# Tuning a nanobody against a phage minor tail protein

The target is a minor tail protein from an unclassified Caudoviricetes phage, possibly just one domain of it: MEIKIDVQPANVTKTADRLLEGDAVIWEGNLAVLVEAGFPAFKPDHVDMTLVVYTANGSARVNPIVDRKQEFMTVRMEAR

The binder is a 122-residue nanobody that starts as: QVQLVETGGGLVQAGGSLRLSCAASGNSFSRLNFGWYRQAPGKQRELVAAINTAGRAEYADSVQGRFTISRDNAKNAVYLQMNSLTPEDTAVYFCNARKYTLPIGEPGELYWGQGTQVTVSS

Modelled complex:
């Protein structure tokens, strides 16, 4: 079984503190999906994220800590 | 709901070590962020260590390098290994849990244990 995913910009940005688990965003030029997030214990203005980033060579997990108001371009993924 | 029970407190000589345990009951342990707070007599409760759902640990400057927080999702337990203890570490230690919520920027439910006394003598 083969499933093809179309990725389209949603033309909407969200700040880091408004992202939801499962949201797809652009991270450093690549498609990324938010798997998990929270707040660092000693940095109340930041968000501690787990992203799965998809590149030409596969995928990788990254754990950036970002300003809670950092903006992310959201994308939509459609199966066809 | 989540219930938290701390154990492992006691009397220890300065320079010694102690390991605290926090047993969590209820659902969704793997989705909780945990912290250890302490409160000495006459002082406000302060966060000393925290661990998120991914296992990333953070520490207050006063305990960095001496304390280690860890979690065991299979046992529904959180631990605080305390080394090189000094009398200034004397306090009641509380386990705390925060439920992961959506959207990420909104704090979730907050749970506290009853505390365990740690006393460090010279």
């Amino acid at each position: 079984m083969e499933i093809k995913i179309d990725v389209q910009p949603a033309n909407v940005t969200k700040t880091a503190d408004r992202l939801l688990e499962g949201d797809a965003v652009i991270w450093e030029g690549n498609l990324a999906v938010l798997v998990e997030a929270g707040f660092p214990a000693f940095k109340p203005d930041h968000v501690d994220m787990t992203l799965v980033v998809y590149t030409a060579n596969g995928s990788a997990r990254v754990n950036p800590i970002v300003d809670r108001k950092q903006e992310f371009m959201t994308v939509r993924m459609e199966a066809r | 709901q989540v219930q938290l029970v701390e154990t492992g407190g006691g009397l220890v000589q300065a320079g010694g070590s102690l390991r605290l345990s926090c047993a969590a009951s209820g659902n969704s342990f793997s989705r909780l962020n945990f912290g250890w707070y302490r409160q000495a007599p006459g002082k406000q409760r302060e966060l000393v260590a925290a661990i998120n759902t991914a296992g990333r640990a953070e520490y207050a400057d006063s305990v960095q390098g001496r304390f280690t927080i860890s979690r065991d999702n299979a046992k529904n337990a959180v631990y605080l290994q305390m080394n090189s203890l000094t009398p200034e570490d004397t306090a009641v230690y509380f386990c705390n849990a925060r439920k992961y919520t959506l959207p990420i920027g909104e704090p979730g439910e907050l749970y506290w244990g009853q505390g365990t006394q740690v006393t460090v003598s010279s």

The site spans the target's helical D17 and R18, loop residues L19 to E21, a strand-and-loop stretch from L34 to K43, and V47, D48, N63 and I65. Numbering is sequential along each chain, not by an antibody scheme. All structures and outcomes here come from computation, with no assay behind them. Each mutant is compared with the baseline, the best design up to that point.

1. Is complex formation predicted to be favoured or disfavoured by R56L/I104K? Disfavoured. In the starting binder, R56 in CDR2 forms a salt bridge with target D48, hydrogen-bonds to the N63 backbone and rests against I65, while I104 in CDR3 lies on target A37 and G38. The mutant cannot be placed reliably, so its contacts are unknown. Leucine cannot form the salt bridge and lysine brings charge to a nonpolar patch, so either could be responsible.

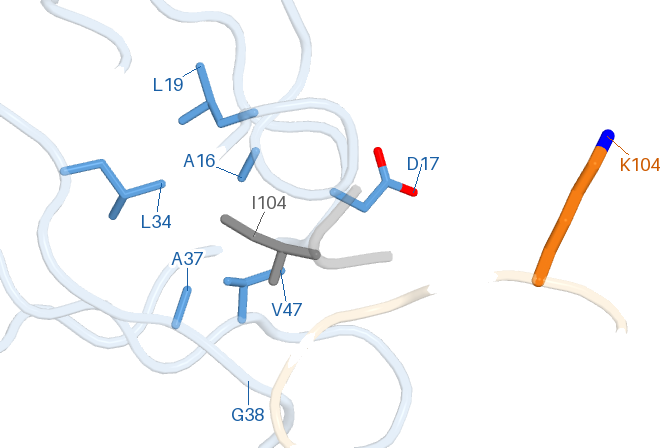
I104K overlaid on the starting pose near target A37, G38 and V47, with the old side chain gray, the new one orange and target residues blue. Here and below, any dashes link polar atoms that lie close in one sampled model; the text goes by what most predictions agree on, which may be fewer bonds.

2. Does Y100L/P103L weaken or strengthen predicted binding? It weakens it. Of these CDR3 residues, Y100 only grazes target A37, while P103 sits against target R18 and L20. Again no trustworthy pose emerges. Losing proline may loosen the loop, though the lost aromatic ring could matter too.

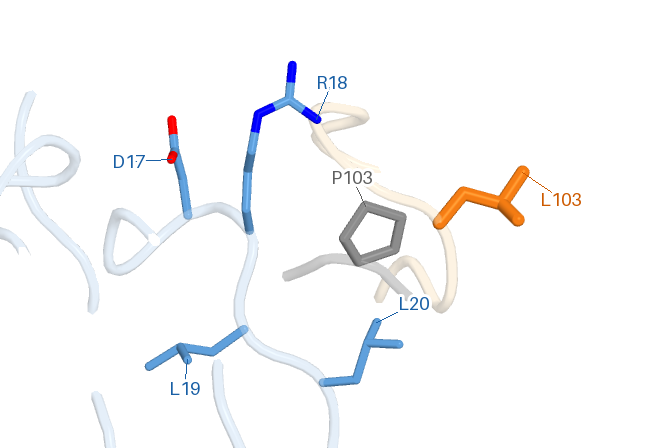
P103L beside target D17, R18, L19 and L20.

3. What does T53S/I104L do to the binder's modelled grip? It strengthens it greatly, and this mutant becomes the baseline. In CDR2, S53 keeps threonine's hydrogen bond to target E36 but gives up the packing against it. L104 still covers target A37 and G38, now also reaches D17, F39 and V47, and makes a backbone-to-backbone hydrogen bond with D17. Binder Y100 gains a hydrogen bond to the target's F39 backbone, although binder E58 comes close to the like-charged D48. Leucine branches further from the backbone than isoleucine and may fit this patch better, but neither mutation is tested alone.

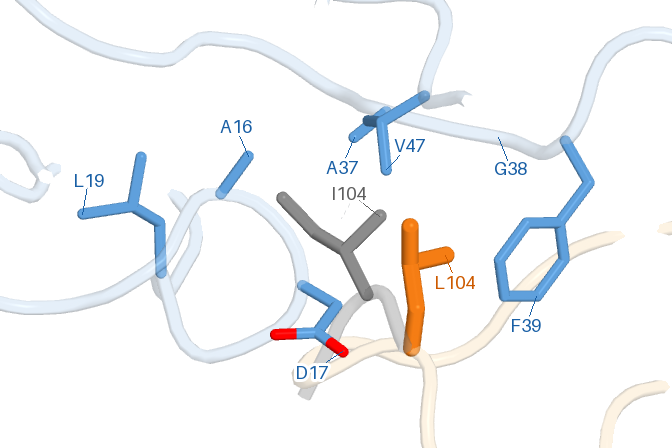
I104L among target D17, A37, G38, F39 and V47.

4. Is Y100N expected to enhance affinity, reduce it or leave it alone? It reduces it sharply. The baseline's tyrosine lies over target G38 and F39 and hydrogen-bonds to the F39 backbone. Asparagine trades all of that for a hydrogen bond to target E36. Glycine leaves a flat stretch of backbone exposed, which a ring probably covers much better than a small amide does.

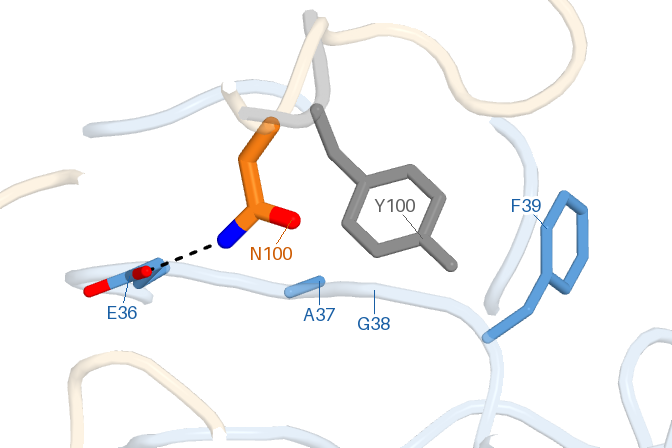
Y100N beside target E36, A37, G38 and F39.

5. Does the model favour or disfavour the complex with Y100W/G105T? It favours it, and both mutations are carried forward. W100 loses the hydrogen bond to target F39 but spreads across A37, G38 and F39. Further along CDR3, G105 has no lasting contact, whereas T105 bonds backbone to backbone with target D17. Binder E58 also no longer crowds target D48. A broader ring and a less flexible loop are both plausible contributors.

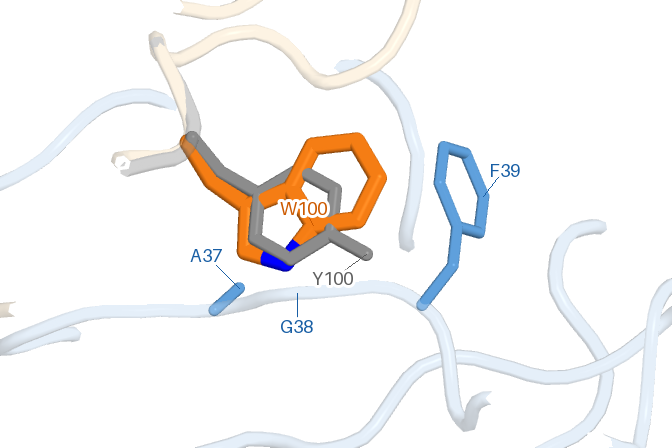
Y100W beside target A37, G38 and F39.

6. Does L102F/T105I weaken or strengthen computed binding? It weakens it. In CDR3, F102 keeps leucine's contacts with target L20, E21, E36 and A37 and adds L34. I105 keeps the backbone bond to target D17 and packs against D17 and R18. These added contacts do not explain the decline, a reminder that touching more need not mean fitting better.

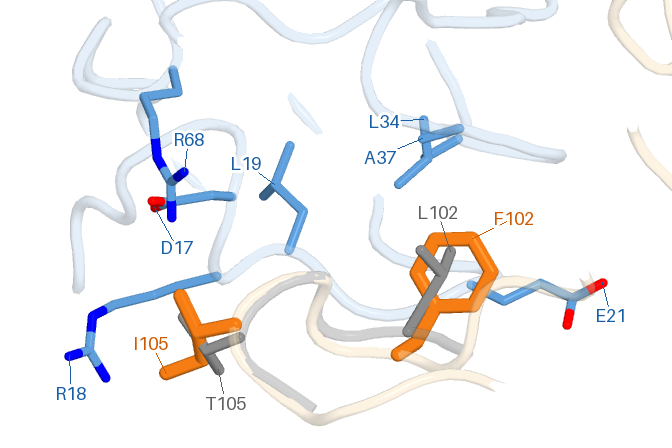
L102F/T105I near target D17, R18, E21, L34 and A37.

7. How does the predicted grip respond to Y59F/L104D? It weakens greatly, and the model finds no dependable pose. Y59 in CDR2 only brushes target F42, so its hydroxyl seems a small loss. The likelier cause is D104, which puts a negative charge where leucine meets the target's nonpolar A37, F39 and V47, right beside acidic D17. The pairing leaves that an inference.

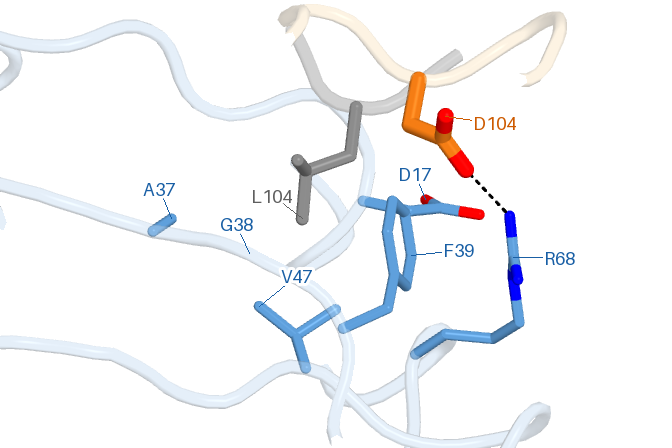
L104D among target D17, A37, G38, F39 and V47.

8. Would the model class L110N as affinity-enhancing, affinity-reducing or neutral? Affinity-enhancing, so it joins the baseline. Neither leucine nor asparagine at this CDR3 position makes steady contact with the target, and the only change noted at the interface is that binder W100 stops packing against target A37. The contacts do not account for the gain, which might come from the loop's own shape.

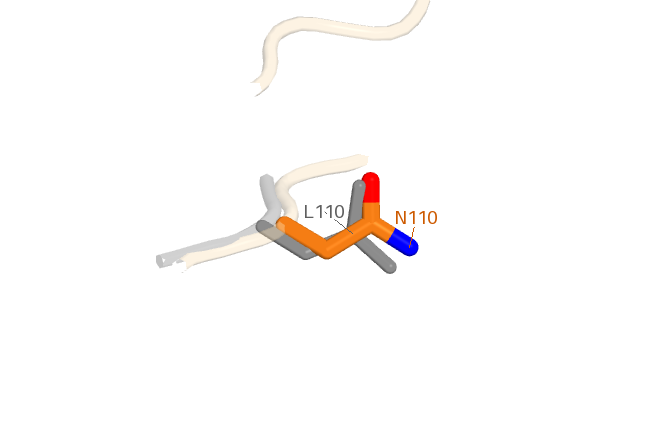
L110N, with no target residue close enough to draw.

9. Is the modelled complex favoured or disfavoured by N33Q/K99R? Neither, as it fares about the same. In CDR1, N33 has no regular contact and the longer Q33 just skims target F39 and A41. Position 99 in CDR3 stays clear of the target with either basic side chain. Binder R31 gains a salt bridge to target E36 without evident benefit, and the baseline stands.

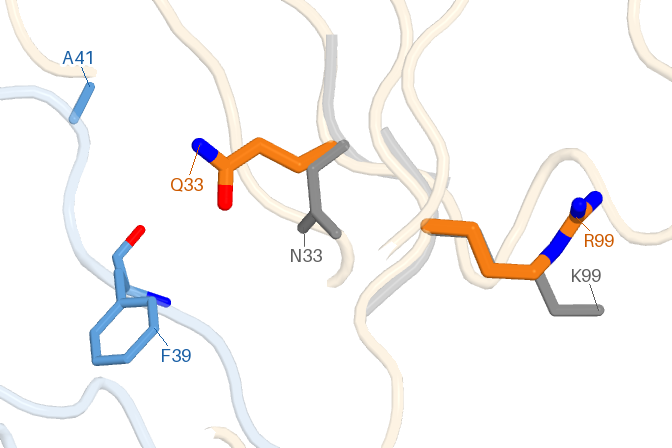
N33Q/K99R with target F39 and A41.

10. Does S28T/G108A weaken or strengthen predicted binding? Neither; it holds steady. Position 28 in CDR1 and position 108 in CDR3 make no lasting target contact before or after, so an extra methyl group on each probably has little to act on. Binder W100 regains target A37, to no clear effect.

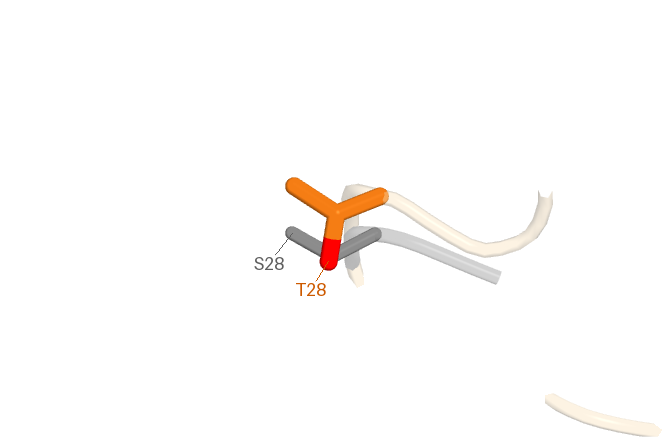
S28T, with no target residue within drawing range.

11. Does L32N/N33Q tighten or loosen the computed grip? It is essentially unchanged. Position 32 in CDR1 does not engage the target as either leucine or asparagine, and Q33 again only grazes target F39 and A41. This part of the loop appears marginal to the interface.

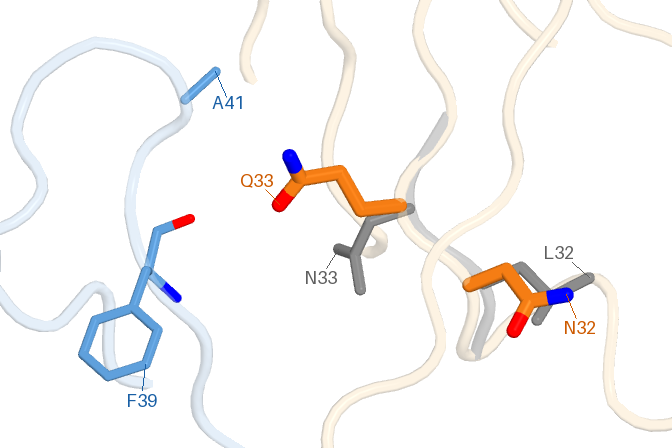
L32N/N33Q with target F39 and A41.

12. Is L102R predicted to be affinity-enhancing, affinity-reducing or neutral? Strongly affinity-reducing. L102 nestles against target L20, E21 and A37, while arginine keeps only a glancing contact with L20. Although target E21 and E36 are nearby, no salt bridge forms. This spot seems to call for compact nonpolar packing despite its acidic surroundings.

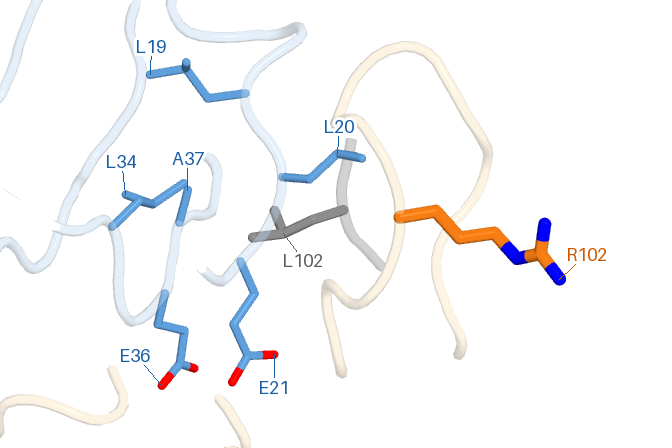
L102R among target L20, E21, L34, E36 and A37.

13. Is predicted complex formation favoured or disfavoured by S28T/E106D? Neither; it is about the same. Position 28 remains out of contact, and so does position 106 in CDR3, where aspartate keeps the charge on a shorter side chain. Binder T105 loses its packing against target R18 at no apparent cost.

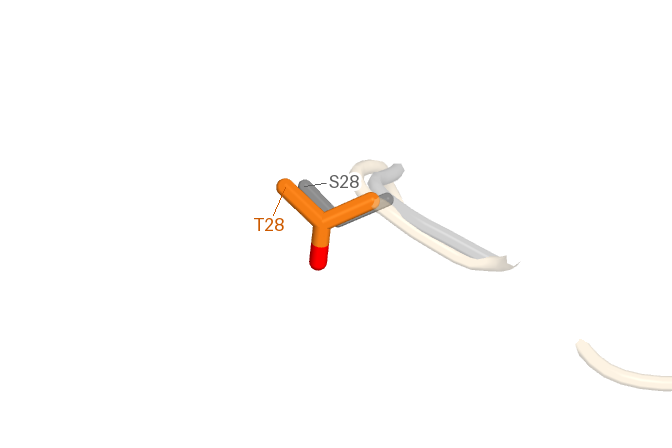
S28T, with no target residue near enough to show.

14. Does A54L/T105A weaken or strengthen modelled binding? It weakens it considerably. In CDR2, A54 brushes target N63, and the larger leucine adds only a light touch on T50. A105 keeps the backbone bond to target D17 and the contact with R18, but no longer packs against D17. Binder R56 also loses target I65, and binder E58 loses its bond to the F42 backbone. Bulk at 54 may displace CDR2, though the smaller side chain at 105 could share the blame.

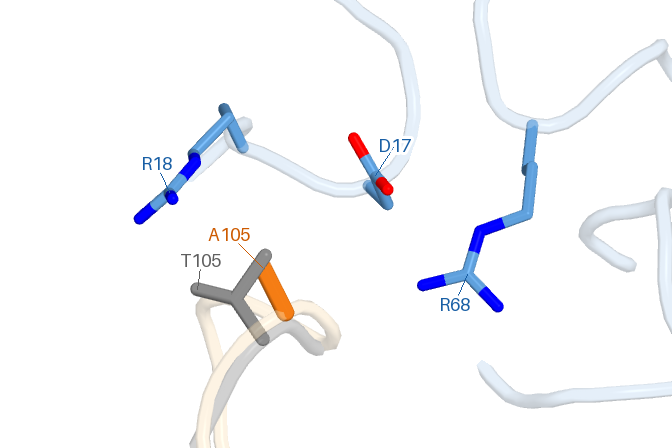
T105A beside target D17 and R18.

15. What does N33Q alone do to the predicted grip? Very little. Glutamine once more reaches the edge of target F39 and A41, which asparagine does not, while binder T105 slips off target R18. This suggests that K99R and L32N, its earlier partners, are close to neutral too.

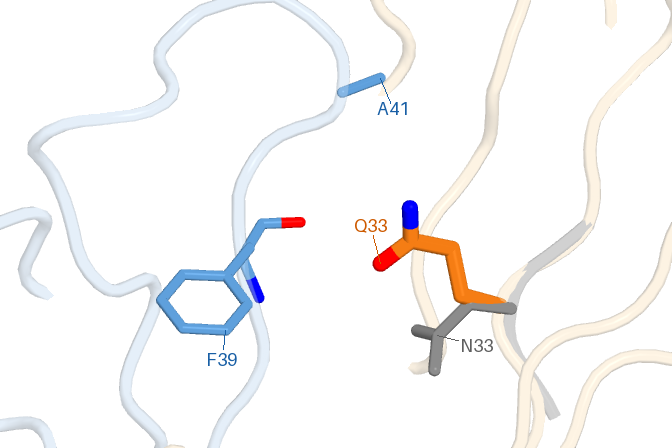
N33Q beside target F39 and A41.

16. Is R56T/E58W expected to raise affinity, lower it or be neutral? It lowers it steeply. T56 loses all of arginine's contacts with target D48, N63 and I65. E58, also in CDR2, lies against target P40, A41 and F42 and hydrogen-bonds to the backbone of the last two, whereas tryptophan keeps only the packing on F42. The binder's framework residue A60 loses F42 as well. Two polar anchors go at once, so their costs cannot be separated.

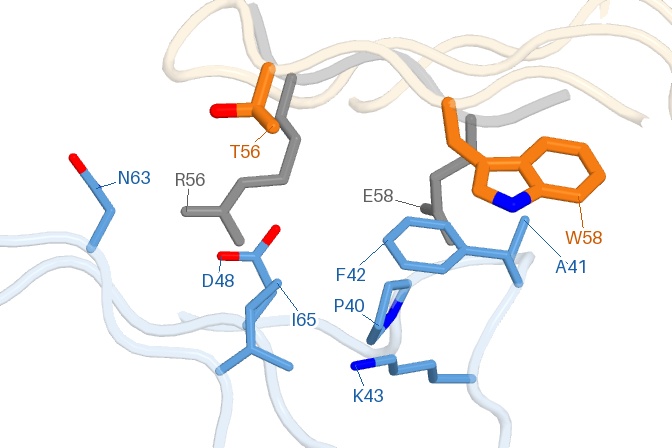
R56T/E58W near target P40, A41, F42, D48, N63 and I65.

17. Does the model favour or disfavour the complex with R56K/T105E? It strongly disfavours it. K56 keeps the positive charge but only skims target D48 and I65, without arginine's salt bridge or bond to N63. E105 retains the backbone bond and packing and gains a salt bridge to target R18, but sits close to acidic D17. Binder N52 loses its bond to target D48, and binder E58 loses P40 and its bond to F42. Arginine's broad, multi-donor tip may organise CDR2 in a way lysine cannot, though repulsion at 105 could also contribute.

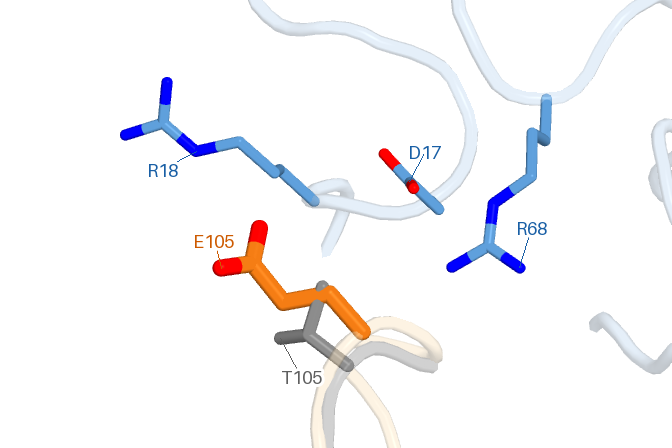
T105E beside target D17 and R18.

The best design overall is mutant 8, which carries T53S/Y100W/I104L/G105T/L110N. It has a confidently modelled interface and is predicted to bind far better than the start: QVQLVETGGGLVQAGGSLRLSCAASGNSFSRLNFGWYRQAPGKQRELVAAINSAGRAEYADSVQGRFTISRDNAKNAVYLQMNSLTPEDTAVYFCNARKWTLPLTEPGENYWGQGTQVTVSS

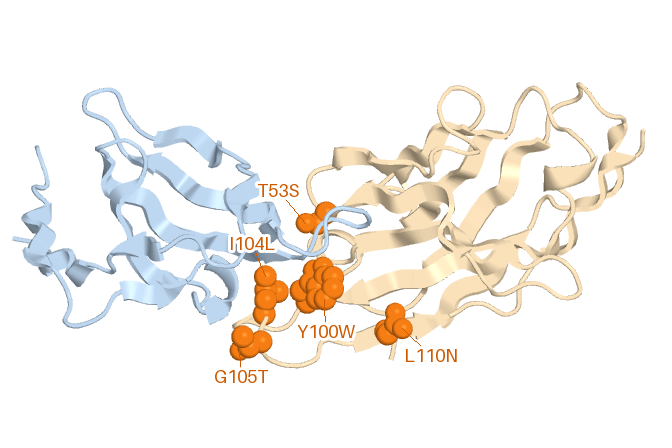
The final complex, with the target pale blue, the binder pale orange and the side chains that differ from the start as orange spheres.

So what does this target want? In the binder's CDR3, the predictions favour an aromatic ring at 100 over target G38 and F39, leucine at 102 against L20, E21 and A37, and proline at 103 against R18 and L20. They favour leucine at 104 on the patch around target A37, F39 and V47, followed by threonine at 105, with both backbones bonded to D17. Asparagine at 110 is also preferred, for reasons the contacts leave open.

The binder's CDR2 supplies the polar anchors: N52 and R56 to target D48, S53 to E36, and E58 to the backbone of A41 and F42. Binder R31 pairs with target E21, while framework L47 and A60 rest against target F42. Binder positions 28, 32, 33, 99, 106 and 108 appear to tolerate the changes tried.

The clearest things to avoid, according to the predictions, are a small polar residue at 100 and arginine at 102. On the weaker evidence of paired mutations, they also argue against charge at 104, extra bulk at 54 or 102, and replacing R56, E58, P103 or T105.